# Fitting a helical minibinder to the basic surface of an eL8/eL30-family protein

How do you grip a surface made of long, flexible positive side chains, exposed backbone and only a small greasy patch? Acidic groups can pair with the charges, but they pay for leaving water, so placement matters. That is the problem posed by this ribosomal protein eL8/eL30/eS12/Gadd45 domain-containing protein.

Target sequence: MTEDLRNALEEKKVILGSKRTLKYLKLGNVKKVIISSNAPESVKKDVEHYTKLTGIELETFDGTSKQLGIFCGKPFSISALAVVSK

Starting binder, 92 residues: SEEEEIEDVVEYLYDVLDDSEDDLIEELRQALRNPNENSPAIIREIMRRLRKKMKSMNEEQKEDARRIIMYLKRMLRRVMNGGGGGEFEENQ

This is the structural model for those sequences.
Amino acid sequence: MTEDLRNALEEKKVILGSKRTLKYLKLGNVKKVIISSNAPESVKKDVEHYTKLTGIELETFDGTSKQLGIFCGKPFSISALAVVSK
Amino acid sequence: SEEEEIEDVVEYLYDVLDDSEDDLIEELRQALRNPNENSPAIIREIMRRLRKKMKSMNEEQKEDARRIIMYLKRMLRRVMNGGGGGEFEENQ
């Protein structure tokens, strides 16, 4: 689970941020979406809607947006991210 | 490293600010990497837009924005002082 995200980060196949995740979901090049445990309800609802509509896997990170940001090596919180096919 | 910090800030701004501001964000990237006489104005305008956006943010989002603004203020001081390990004055 977190190992898969770490591998995607190392391969530079991750789009960070809720706005960009939703944008890429609509474009169709997304393999999986990961959201933080405390993602804002509006982000959670939008991501759940579009992943269900597109059949893309949705996974919840076991941690807050701040913890997910730290996991990704970023100095900002991350509520959602997209793993892309390439 | 300094390049990583610039790219982190740019990546954050692309997600937070409106898509219509993408050109300004790219100008910021160049302004931080290759400072010139226009760099202070570009940095100030980005800070202005981010502060405006903060009015609609929750507290966690505001904390992130504050850190980005602090970074941009530090870069603004560096650019205005000509960079290169110049002296730095802390203001309250």

All structures here are computed, and every change in binding is a model's prediction, with nothing measured.

The site has two parts. One is the target's G17 to R20, where a loop enters a helix, and the other is its K74 to S77 loop. The binder's helix 1 spans both, while its helix 4 meets the second. Each mutant is made from the current lead and compared with it. Edited positions always belong to the binder.

## Helix 1 and the target's K19 and R20

The first mutant has Y to L at position 14, late in helix 1, where Y14 makes a backbone hydrogen bond to the target's K19. The predicted annotation for this edit is affinity-enhancing, and it becomes the current lead. L14 keeps that bond, and the binder's D15 now rests against the target's R20. A smaller side chain may let this end of the helix seat more closely.

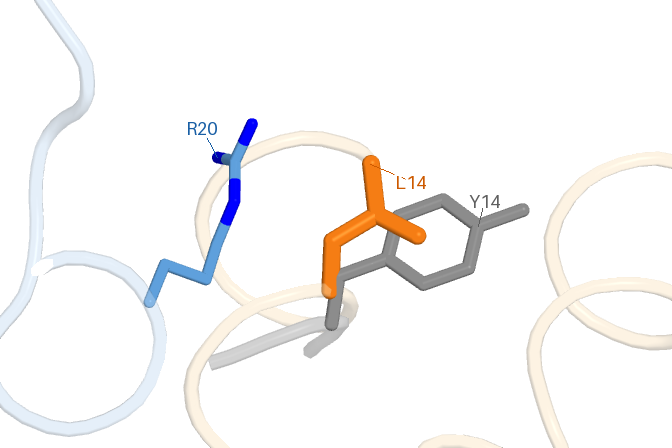
Y to L at position 14 beside the target's R20, with the old side chain gray, the new one orange and target residues blue. The close-ups each come from a single predicted structure, whose polar contacts are dashed; only those that persist from model to model count as bonds in the text.

Next come D to A at position 8 and D to N at position 15. D8 forms a salt bridge with the target's K74 and touches its P75, while D15 lies against the target's G17 and R20 and hydrogen-bonds to the backbone of K19 and R20. Under these edits, predicted binding is worse. A8 keeps only the proline contact, and N15 keeps the aspartate's contacts. Losing negative charge against a basic surface is a plausible cause, though either edit could be responsible.

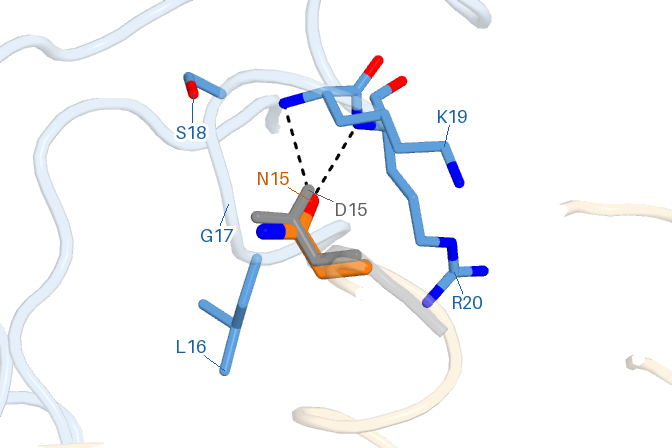
D to N at position 15, with the target's L16 through R20.

## Helices 1 and 4 around the target's K74 to S77 loop

In helix 4, take E to L at position 60 with D to F at position 64. Both old residues touch the target's S77, and D64 also meets its F76 and hydrogen-bonds to the S77 backbone. This pair probably impairs binding severely. The model finds no convincing bound arrangement. Neither hydrophobic side chain can accept a hydrogen bond, and the phenyl ring may also crowd the loop.

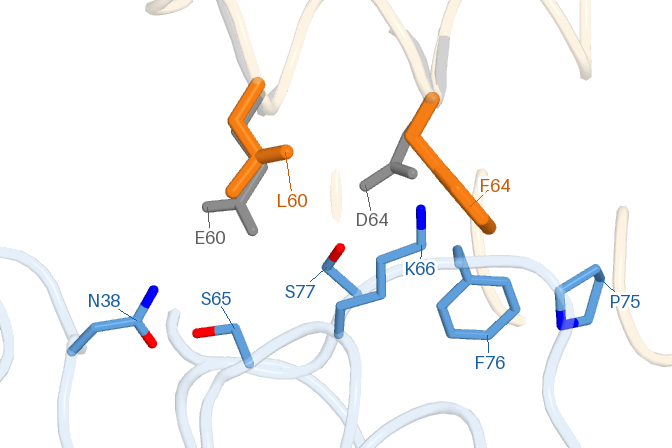
D to F at position 64 and E to L at position 60, laid onto the earlier design's pose near the target's P75, F76 and S77.

Another mutant combines E to L at position 11 with L to P at position 17. E11 pairs with the target's K74 and touches its F76, and L17, in the loop after helix 1, has a backbone hydrogen bond to the target's K19. Here's the deal: it is predicted to bind far worse. No reliable pose emerges. Leucine cannot form the salt bridge and proline restricts the backbone, so either could disrupt docking.

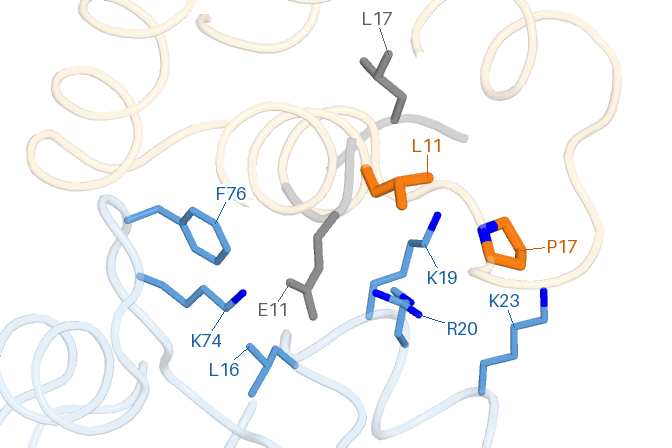
E to L at position 11 and L to P at position 17, laid onto the earlier design's pose near the target's K19, R20, K74 and F76.

Now try D to K at position 8, again with D to N at position 15. These aspartates face the target's K74 and its G17 to R20 stretch, respectively. Applied to this binder, the pair is predicted to be highly detrimental, and the model cannot place it with confidence. It differs from the earlier A8 mutant only at position 8, so the extra damage likely comes from setting a lysine against the target's K74.

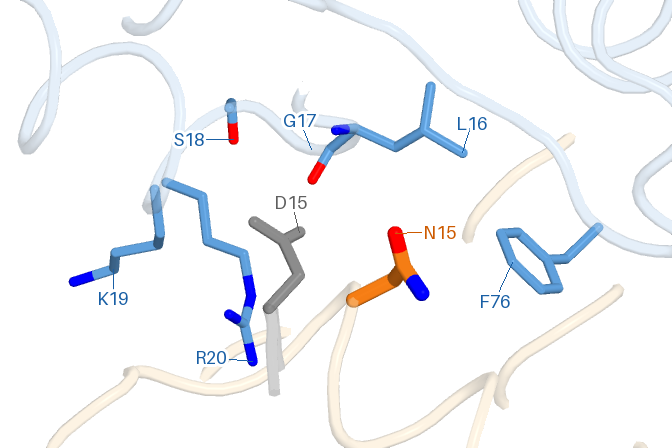
D to N at position 15, with the target's L16 through R20 and F76.

The next edits are D to S at position 8 and R to N at position 67. D8 has its salt bridge to the target's K74, and R67, in helix 4, hydrogen-bonds to the backbone of the target's P75. The computed annotation is affinity-enhancing, and both edits enter the current lead. S8 hydrogen-bonds to K74, while N67 has no consistent contact. Removing an arginine near a basic surface may help, but the credit cannot be split.

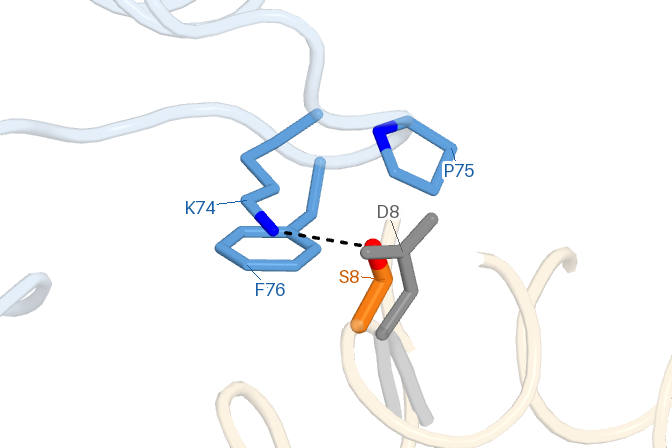
D to S at position 8, with the target's K74, P75 and F76.

## Helix 1 and its adjoining loop

Consider L to I at position 17 with D to Y at position 18. L17 makes its backbone bond to the target's K19, which D18 only grazes. Under these edits, predicted binding is much worse. The binder's positions 14 and 17 both lose their bonds to K19, and its D19 loses a salt bridge to the target's K23, while Y18 adds nothing. The loop probably shifts, whether from isoleucine's branching or tyrosine's bulk.

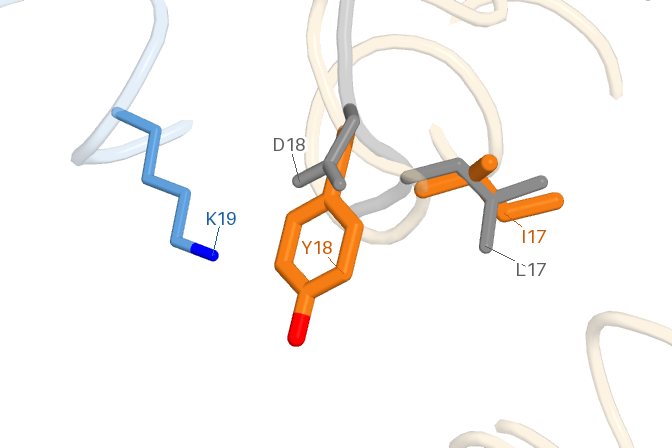
L to I at position 17 and D to Y at position 18, beside the target's K19.

Then we have D to E at position 15 and E to Q at position 60. In the current lead, D15 hydrogen-bonds to the backbone of the target's S18, K19 and R20, and E60 touches the target's S77. The pair probably impairs binding. E15 keeps those bonds but leans on K19 instead of R20, and Q60 hardly reaches S77. The binder's Y71 gains contact with the target's P75, apparently without making up for a poorer fit or the lost charge.

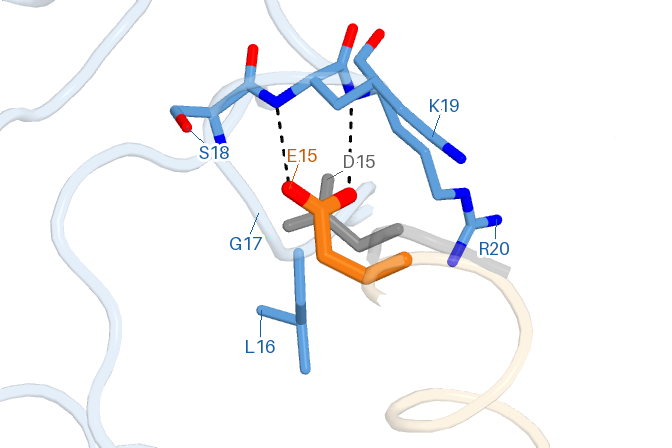
D to E at position 15, with the target's L16 through R20.

Two reversions follow, S to D at position 8 and L to Y at position 14. S8 hydrogen-bonds to the target's K74, while L14 bonds to its K19 and now also touches its R20. This mutant is expected to bind far worse. D8 regains its salt bridge and its contact with the target's P75, but Y14 lacks the R20 contact. Given the first mutant, I suspect the tyrosine.

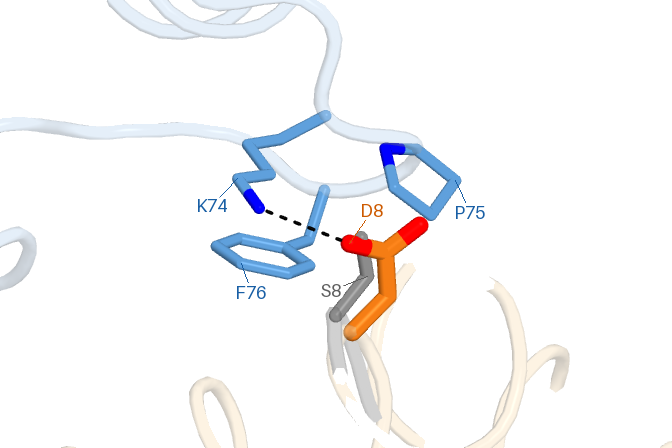
S to D at position 8, with the target's K74, P75 and F76.

What about D to E at position 15 alone, replacing the aspartate bonded to the target's S18 to R20 backbone? This edit is predicted to be detrimental. E15 keeps the backbone bonds and adds a hydrogen bond to S18, but again trades contact with R20 for K19. The first turn of a helix exposes NH groups that suit a carboxylate, and aspartate's shorter reach seems to fit them better.

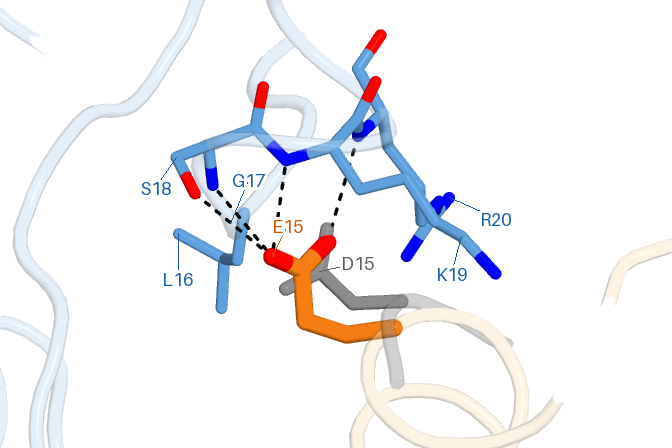
D to E at position 15, beside the target's G17, S18, K19 and R20.

## The surface around the target's F76

With Y to F at position 12, the edit falls on a helix 1 ring that lies against the target's F76. The predicted annotation is affinity-neutral, so Y12 stays. F12 keeps the contact, although the binder's D64 loses a hydrogen bond to the target's S77. The tyrosine hydroxyl seems to add little.

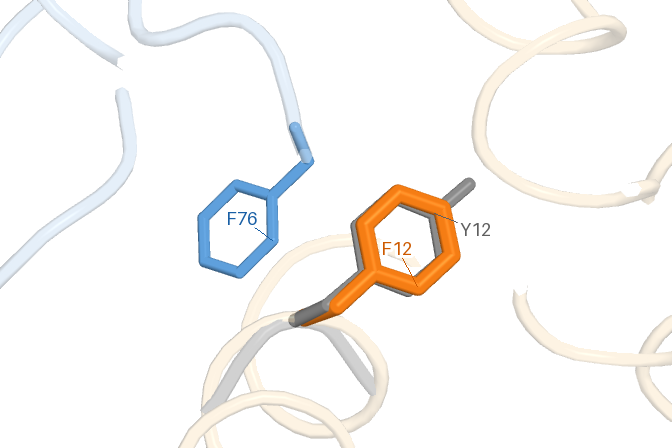
Y to F at position 12, beside the target's F76.

Next, S to D at position 8 comes with A to G at position 65. S8 bonds to the target's K74, and A65, in helix 4, has no lasting target contact. Under these edits, predicted binding is essentially unaffected, and neither is kept. D8 restores the salt bridge and the binder's E11 regains contact with the target's F76, while L14 loses the target's R20. Unless G65 masks an effect, position 8 accepts either serine or aspartate, which further implicates Y14 in the double reversion.

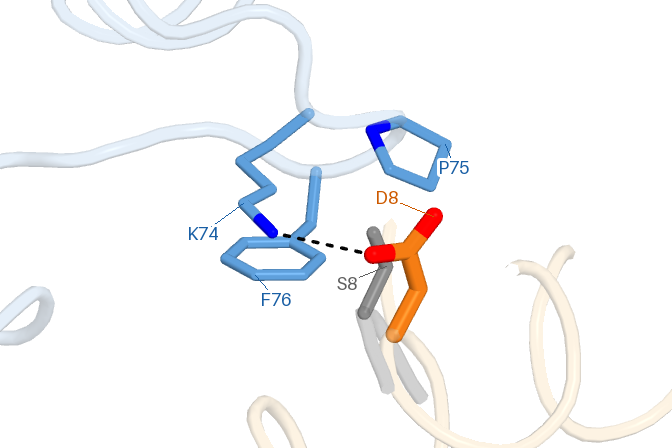
S to D at position 8, near the target's K74, P75 and F76.

Now take N to A at position 38 and D to N at position 64. The binder's N38, in helix 3, makes no regular target contact, while D64 touches the target's F76 and hydrogen-bonds to its S77. The pair probably impairs binding greatly. N64 retains those interactions and A38 stays out of the interface, so the contacts do not explain the drop.

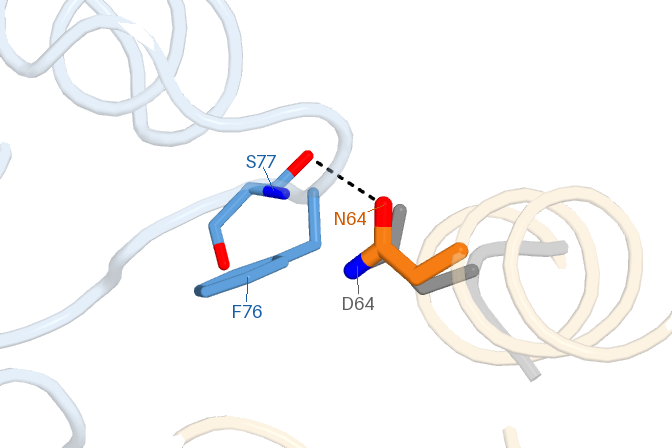
D to N at position 64, with the target's F76 and S77.

Another mutant has D to G at position 15 and E to V at position 60, replacing the acids that meet the target's S18 to R20 backbone and its S77. Here's the deal with this one: the model expects much weaker binding and settles on no trustworthy pose. Glycine removes the backbone-binding carboxylate and may loosen helix 1, though valine could contribute too.

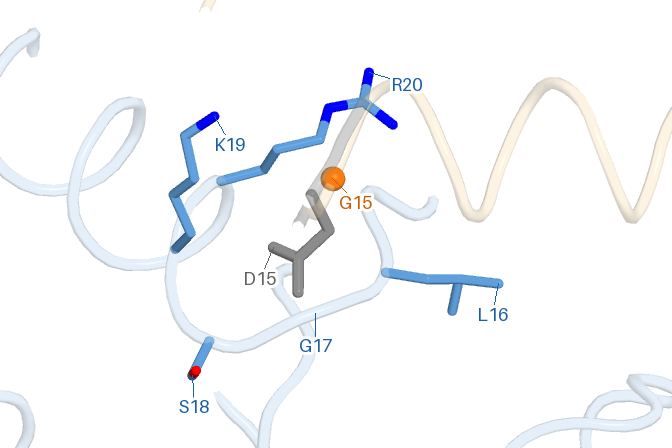
D to G at position 15, with the target's L16 through R20.

In helix 4, D to S at position 64 is paired with Y to L at position 71. D64 contacts the target's F76 and S77, while Y71 has no stable partner. These edits are predicted to be beneficial, and both join the current lead. S64 keeps the F76 contact and the bond to the S77 backbone, and L71 just brushes the target's P75. The binder's E63 now pairs with the target's K66, and its N67 bonds to the P75 backbone. The smaller side chains may jointly let helix 4 settle closer.

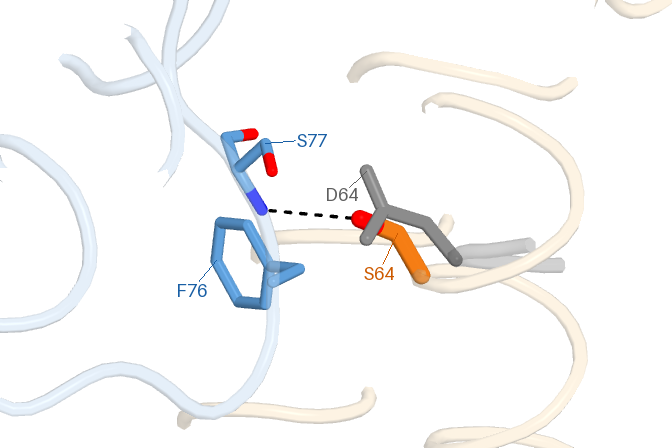
D to S at position 64, with the target's F76 and S77.

## Position 11 and the target's K74

Consider E to V at position 11 with E to Y at position 60. E11 forms a salt bridge with the target's K74, and E60 rests on the target's S77. The computed annotation is strongly affinity-reducing. V11 touches the target's L16 instead, and Y60 finds no steady partner. A small hydrophobic contact is probably poor compensation for what the glutamates provide.

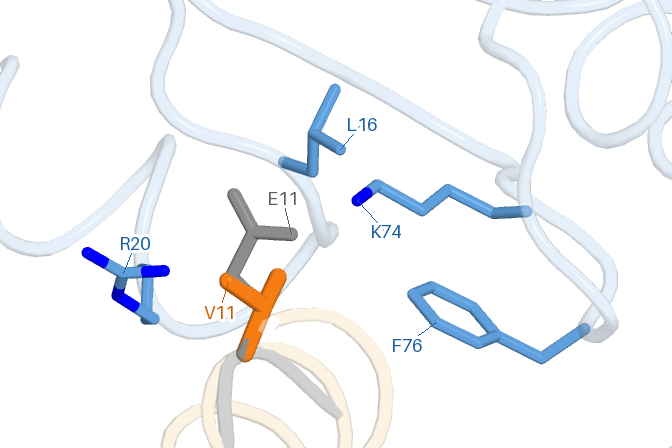
E to V at position 11, with the target's L16, R20, K74 and F76.

E to M at position 11, on its own, replaces that same partner of the target's K74. Under this edit, predicted binding is far worse. M11 only skims the target's L16, R20 and K74. Methionine is similar in length to glutamate, so the missing charge is the likely cause.

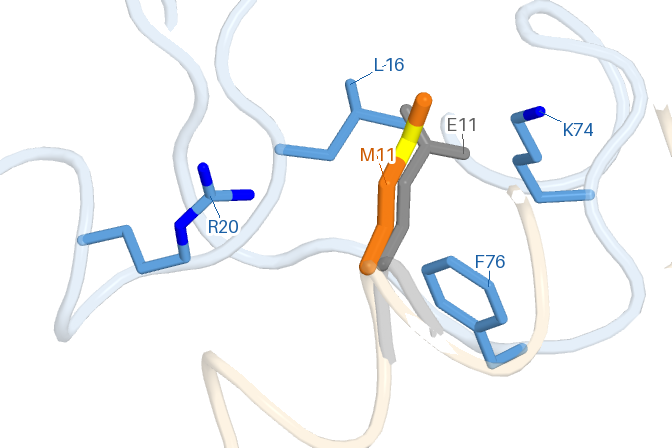
E to M at position 11, with the target's L16, R20, K74 and F76.

Take E to D at position 11 with S to E at position 64. E11 pairs with the target's K74, while S64 touches its F76 and bonds to its S77 backbone. This combination probably impairs binding severely. D11 forms salt bridges with the target's R20 and K74, and E64 still bonds to S77, but the binder's E60, E63 and N67 all lose their contacts. The longer E64 may push helix 4 away, or the shorter D11 may pull the binder out of position.

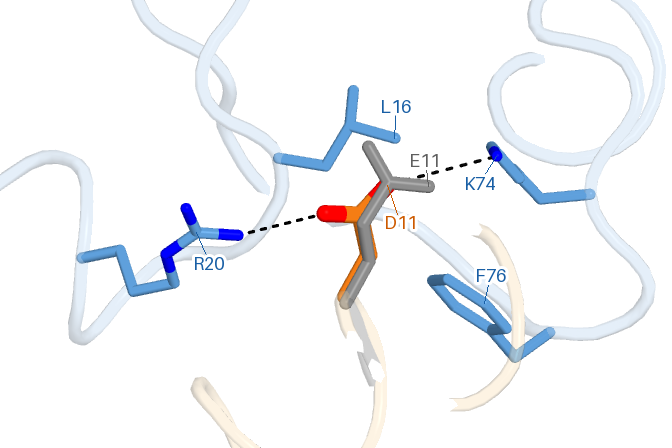
E to D at position 11, with the target's L16, R20, K74 and F76.

## What this target wants

The best design overall carries D to S at position 8, Y to L at position 14, D to S at position 64, R to N at position 67 and Y to L at position 71. It is predicted to bind far better than the start, with a confidently modelled interface.

Final sequence: SEEEEIESVVEYLLDVLDDSEDDLIEELRQALRNPNENSPAIIREIMRRLRKKMKSMNEEQKESARNIIMLLKRMLRRVMNGGGGGEFEENQ

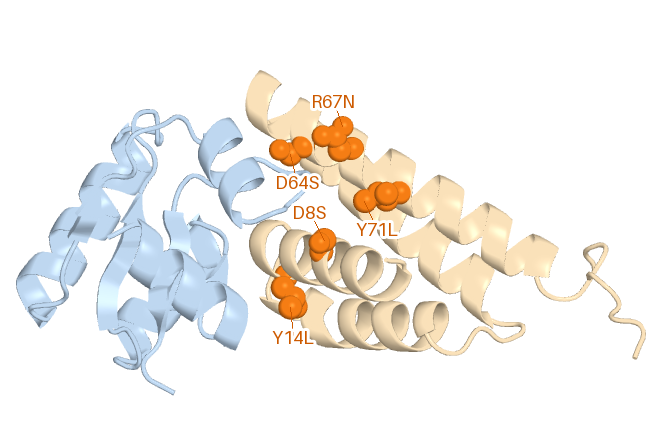
The whole final complex, with the target pale blue, the binder pale orange and side chains that differ from the start as orange spheres.

The predictions favor well-placed acids on helix 1: aspartate at position 15 against the target's S18 to R20 backbone, and glutamate at position 11 for the target's K74. Single edits support both. They also favor leucine over tyrosine at position 14 and accept either tyrosine or phenylalanine at position 12, against the target's F76. Serine or aspartate appears to suit position 8. The binder's L17 and D18 are best left alone, preserving the loop that leads into its D19, which pairs with the target's K19 and K23.

On helix 4, where the evidence comes from paired edits, the predictions favor a small polar serine at position 64 for the target's S77 backbone, together with N67 and L71. The binder's E60 stays against S77, and its E63 reaches the target's K66.

They disfavor lysine at position 8, hydrophobic replacements for the interface acids, and lengthening the side chain at position 15. An added salt bridge or hydrogen bond does not guarantee better predicted binding here, so check whether both helices stay seated.